Substitutions in a minibinder against bacterial tRNA(adenine(34)) deaminase

The binder covers one face of the N-terminal helix of bacterial tRNA(adenine(34)) deaminase, together with a neighboring loop and strand. Hydrophobic side chains line the middle of this surface, and lysines cluster along one side. The binder has 85 residues and faces the target with its second and third helices. All structures and outcomes here are computed, so every effect on binding is a prediction rather than a measurement.

Target sequence: MNDKDIEYYLGLALMQAKKAEKLNEVPIGAIVVNDSKTITGKGFNQTENKSDPTAHAEILAIQDATRLNKDWRLDDFTLFSTLEPCPMCLGAIKEARIKRVYFGCENSKKVGQGKEIIISNIKNKSCQEILKNFFVKLR

Starting binder sequence: DEDEREELRQELRQIIRQAREVYDELAASGGQKEIVGFFKNIIEGMQEHADNAEGEDEMRQLLEVMEEFLEELEEALAAAEEEED

Design 1. The binder with E to V at position 72 is predicted to bind about as well as the running best, which is initially the starting sequence. In helix 3, E72 rests against target M15 and K18 and forms a salt bridge with K22. Valine keeps the packing but cannot pair with the lysine, which suggests that this bridge is dispensable.

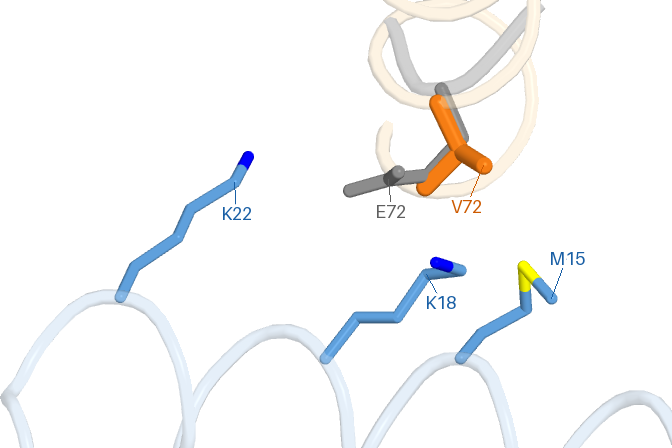
E to V at position 72 near target M15, K18 and K22, with the old side chain gray, the new one orange and target residues blue. In every panel, a dashed line is a polar contact in that particular model; some don't hold up in repeat predictions, and the text doesn't count them.

Design 2. E to K at position 71 leaves the modeled binder no more or less sticky toward the target. This helix 3 glutamate only grazes target K22, and lysine makes no lasting contact, so the charge reversal probably falls outside the working interface. Binder H49 loses its hydrogen bond to target Y9 without evident cost.

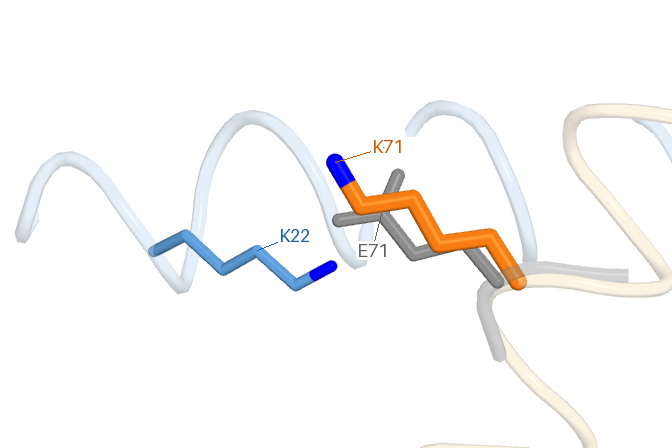
E to K at position 71, with target K22.

Design 3. For E to W at position 72 with E to D at position 75, no effect on affinity is expected. Tryptophan gives up the bridge to target K22 and spreads across L14, M15 and K18, while D75 retains its own bridge to K22. Binder F38 loses contact with target M15, so the large ring may simply redistribute the packing.

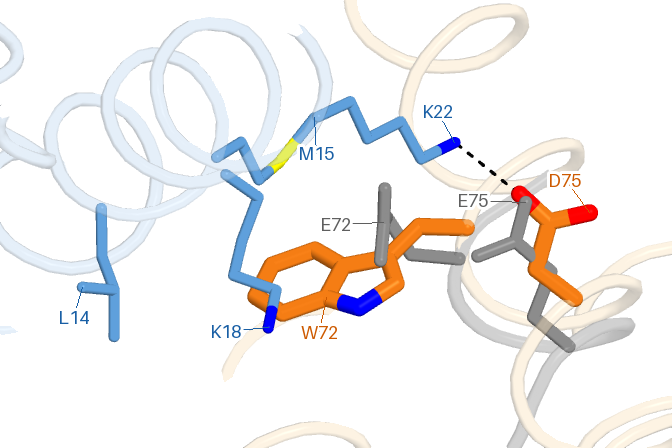
E to W at position 72 and E to D at position 75, with target L14, M15, K18 and K22.

Design 4. In the presence of I to E at position 42, predicted binding appears unaffected. In helix 2, isoleucine lies against target G11, and glutamate touches both G11 and Y8. Its methylene groups may supply enough nonpolar surface to stand in for isoleucine.

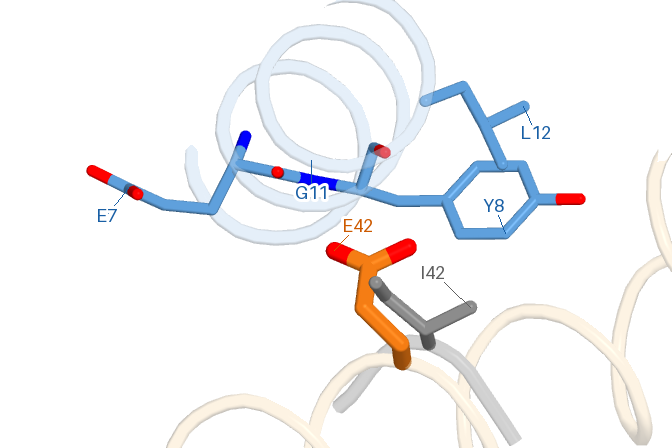
I to E at position 42, with target E7, Y8, G11 and L12.

Design 5. E to R at position 68 is predicted to be highly detrimental to binding. Binder E68, in helix 3, hydrogen-bonds to target Q16, packs against K19 and forms salt bridges with K19 and K42. With arginine, no reliable bound arrangement emerges. A positive charge between two lysines plausibly turns attraction into repulsion.

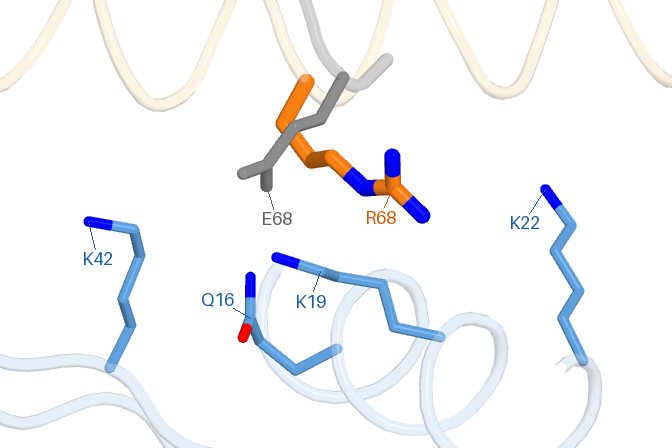
E to R at position 68, with target Q16, K19, K22 and K42.

Design 6. The binder with E to L at position 72 is comparable to the running best in predicted affinity. Like valine, leucine keeps contact with target M15 and K18 and loses the K22 bridge, and binder F38 again leaves M15. Hydrophobic side chains of quite different sizes thus seem tolerated here, without advantage.

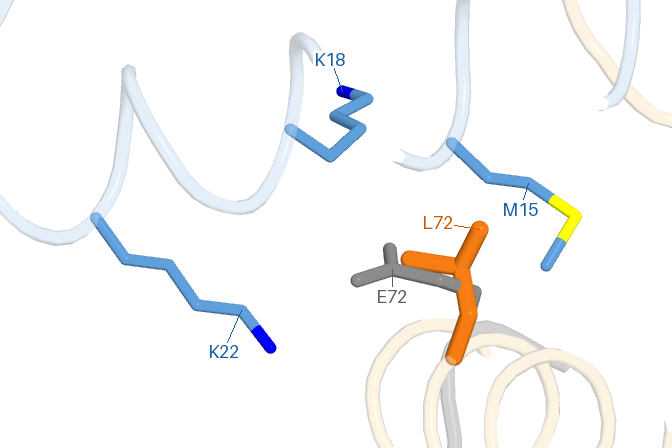
E to L at position 72, with target M15, K18 and K22.

Design 7. A to L at position 19 makes the modeled binder stickier toward the target, and this design becomes the running best. Neither side chain at this helix 1 position makes steady contact with the target. Elsewhere, binder H49 gains a hydrogen bond to target D5, and binder E48 no longer sits near that like-charged residue. Leucine may adjust the packing of the helices, but the contacts do not establish a cause.

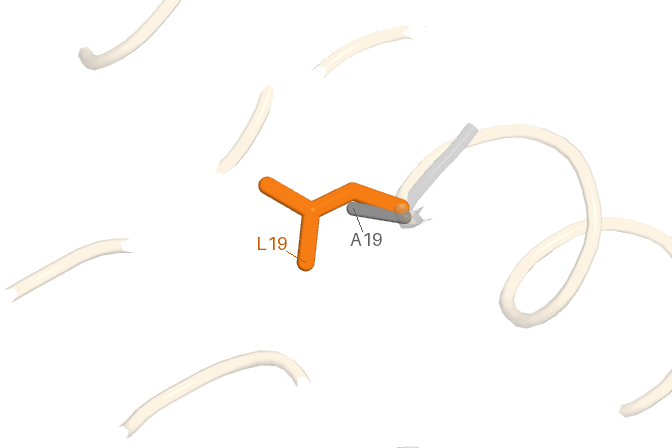
A to L at position 19, with no target residue near enough to be drawn.

Design 8. The expected effect on affinity of M to L at position 46 is detrimental. Both side chains pack against target Y8 from helix 2, but binder H49 loses its bond to target D5, and binder Q61 separates from target I39. Flexible, unbranched methionine may seat the helices in a way that leucine cannot.

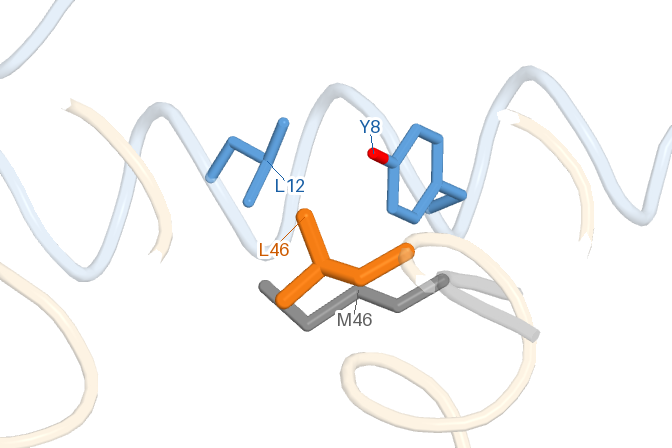
M to L at position 46, with target Y8 and L12.

Design 9. With L to H at position 62 and E to K at position 72, predicted binding is greatly diminished. In helix 3, L62 only brushes target Y8, while E72 touches K18 and pairs with K22. The new design has no dependable placement on the target. Histidine could disturb the binder's core, and lysine could repel the target's lysines, but their effects cannot be separated.

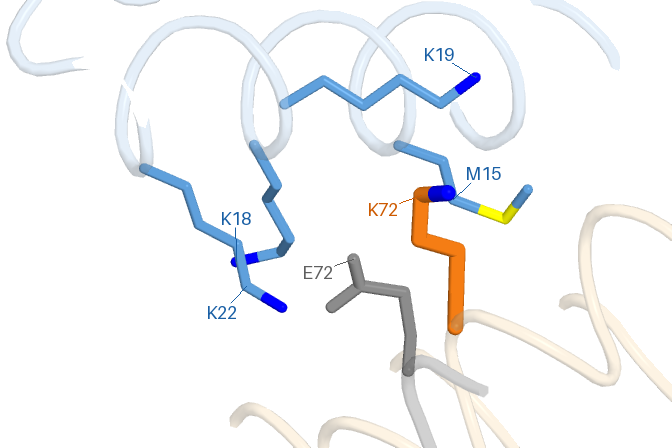
E to K at position 72, with target M15, K18, K19 and K22.

Design 10. E to D at position 75 is likely neutral for predicted binding relative to the running best. The shorter acid still reaches target K22 from helix 3. The bond between binder H49 and target D5 disappears, suggesting that it matters little by itself.

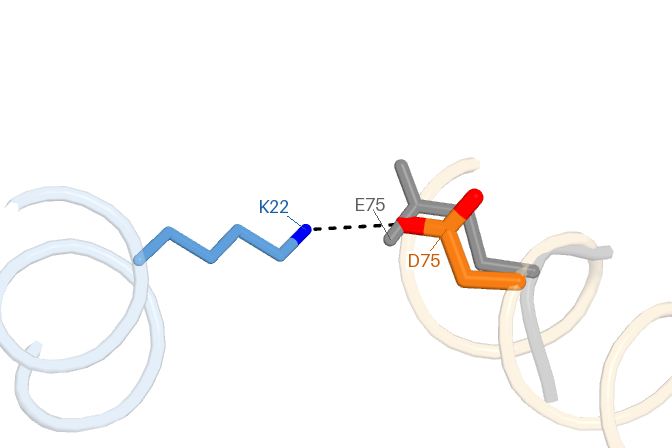
E to D at position 75, with target K22.

Design 11. The binder with E to D at position 68 is expected to bind comparably to the running best. Aspartate keeps the contacts with target Q16 and K19 but loses the bridge to K42. Binder E64 and V65 now pack against that lysine, binder E71 pairs with target K22, and the H49 bond to target D5 is lost. Set beside the arginine result, this suggests that charge matters more than length at position 68.

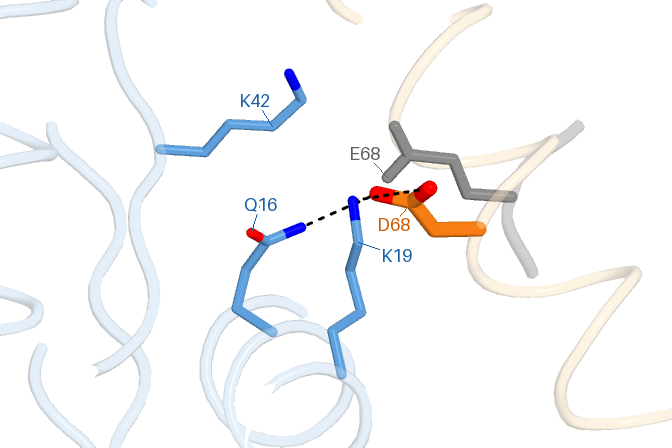
E to D at position 68, with target Q16, K19 and K42.

Design 12. F to Y at position 39 and Q to M at position 61 together render the binder stickier in the model, and both are carried forward. In helix 2, F39 skims target M15, whereas tyrosine has no persistent contact. In helix 3, glutamine packs on target I39, and methionine extends this to K42. Binder D57 gains contact with target L68, and binder E64 and V65 with target K42, although the H49 bond to target D5 is lost. Broader packing along the strand may explain the gain, but neither substitution is tested alone.

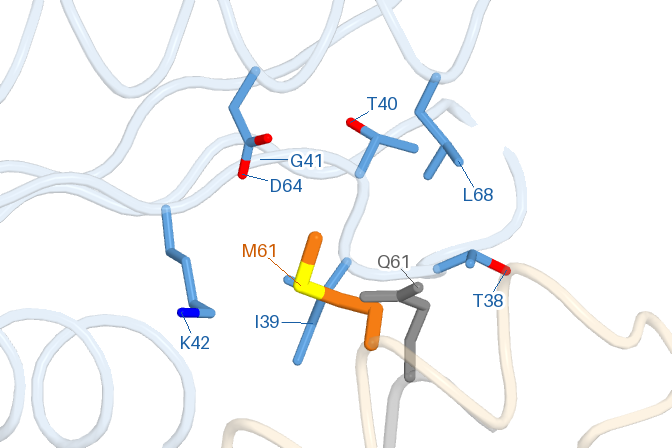
Q to M at position 61, with target T38, I39, T40, G41, K42, D64 and L68.

Design 13. For M to V at position 46 with M to N at position 61, the expected effect on affinity is severely detrimental. Valine still touches target Y8. Asparagine trades methionine's packing on target I39 and K42 for a hydrogen bond to the I39 backbone, and the packing just gained by binder D57, E64 and V65 disappears. Shortening either side chain, or both, could be responsible.

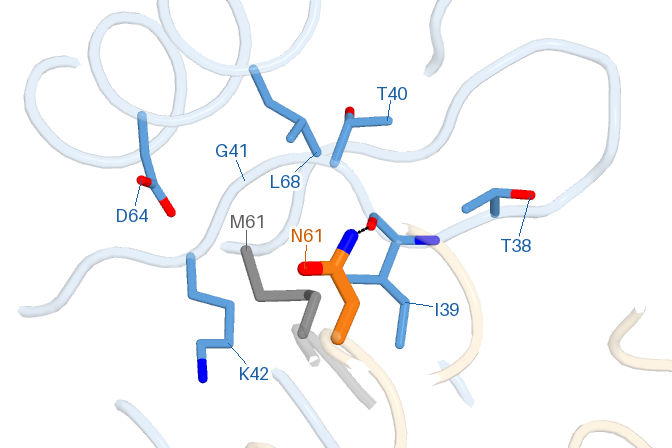
M to N at position 61, with target T38, I39, T40, G41, K42, D64 and L68.

Design 14. With N to F at position 41, predicted binding appears enhanced, and this design becomes the running best. From helix 2, asparagine hardly reaches target K4, E7 and Y8, whereas phenylalanine packs against all three. The ring probably covers the tyrosine and the nonpolar stems of the two charged residues. Binder M61 also reaches target L68, while binder E72 stops packing on target M15 and K18.

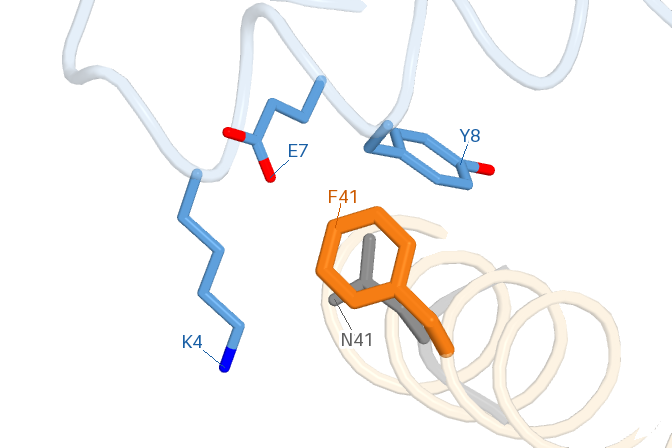
N to F at position 41, with target K4, E7 and Y8.

Design 15. F to L at position 41 with V to F at position 65 is predicted to be strongly detrimental relative to the running best. Leucine keeps target E7 and Y8 but loses K4. In helix 3, V65 touches target K42, while phenylalanine also reaches L12, M15, Q16, I31 and I39. However, binder M61 leaves target L68, binder E64 stops packing on target K42, and binder E72 trades its bridge to target K22 for packing on K18. The bulky ring may pry the surfaces apart, though the smaller side chain at position 41 could also be the cause.

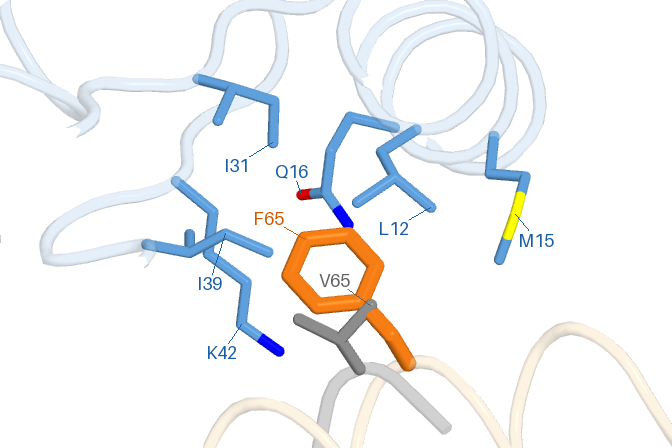
V to F at position 65, with target L12, M15, Q16, I31, I39 and K42.

Design 16. The binder with F to E at position 38 is predicted to bind more weakly than the running best. In helix 2, phenylalanine covers target G11 and L14, whereas glutamate scarcely reaches L14. Binder Y39 and E72 gain packing on target M15, and Y39 hydrogen-bonds to target K18, but binder M61 leaves target L68. The new contacts apparently cannot make up for uncovering a nonpolar patch.

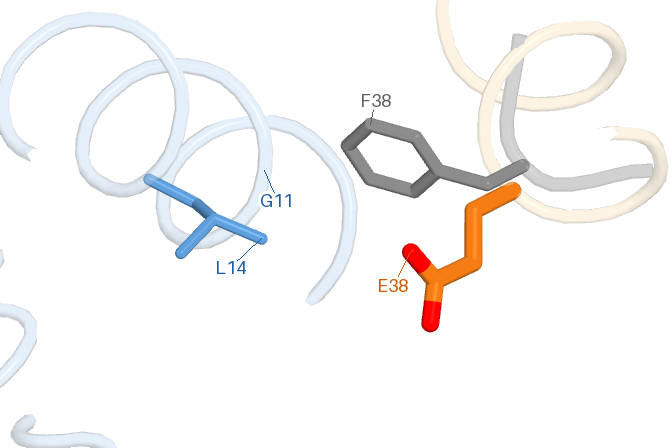
F to E at position 38, with target G11 and L14.

Design 17. I to L at position 16 and E to D at position 68 leave the modeled binder about as sticky as before. Position 16, in helix 1, stays clear of the target, and D68 preserves the contacts with target Q16, K19 and K42. Nearby contacts shuffle, with binder E71 replacing E72 as a partner of target K22. Either acid again seems adequate at position 68.

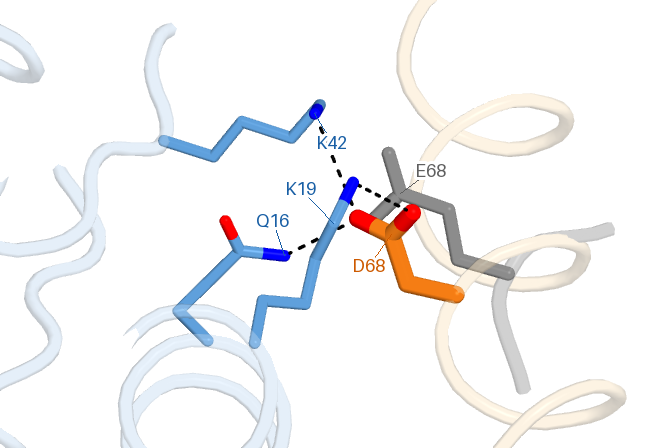
E to D at position 68, with target Q16, K19 and K42.

Design 18. The expected effect on affinity of M to Y at position 61 is detrimental. Methionine packs on target I39, K42 and L68. Tyrosine loses L68 but lies along target I39 through K42, hydrogen-bonding to the K42 backbone and to target D64. These richer contacts do not explain the decline, although a rigid, polar ring may fit less comfortably than methionine.

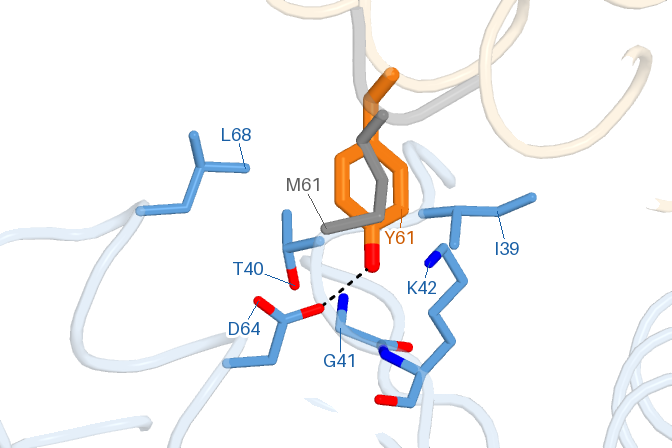
M to Y at position 61, with target I39, T40, G41, K42, D64 and L68.

The best design overall is design 14, which carries A to L at position 19, F to Y at position 39, N to F at position 41 and Q to M at position 61. It is predicted to bind far better than the starting binder, and its interface is modeled with confidence.

Final binder sequence: DEDEREELRQELRQIIRQLREVYDELAASGGQKEIVGFYKFIIEGMQEHADNAEGEDEMRMLLEVMEEFLEELEEALAAAEEEED

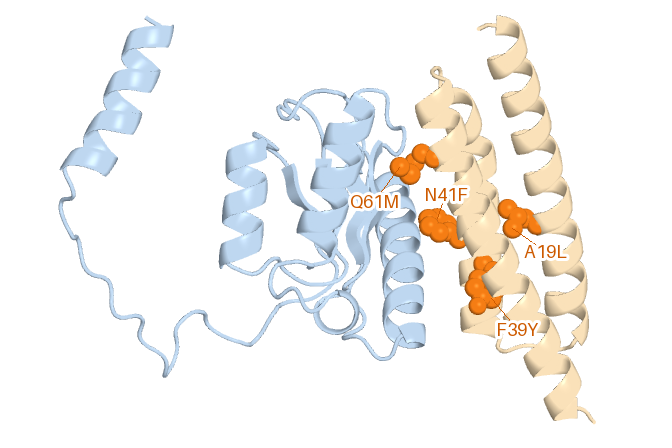
The final complex, with the target pale blue, the binder pale orange and the side chains that differ from the start as orange spheres.

The predictions favor nonpolar cover along the target's first helix: phenylalanine at binder position 38 over target G11 and L14, phenylalanine at position 41 over target K4, E7 and Y8, and methionine at position 46 against target Y8. Beside the target's strand, they favor methionine over tyrosine at position 61, in a design that also carries tyrosine at position 39. Position 68 calls for an acid of either length, facing target Q16, K19 and K42. Leucine is favored at position 19, away from the interface, while positions 42, 71, 72 and 75 tolerate some variation.

The predictions argue against arginine at position 68, glutamate at position 38 and leucine at position 46. Histidine at 62, lysine at 72, valine at 46, asparagine at 61, leucine at 41 and phenylalanine at 65 also warrant caution, although each appears only in a paired substitution. Extra contacts alone do not ensure stronger predicted binding to this surface.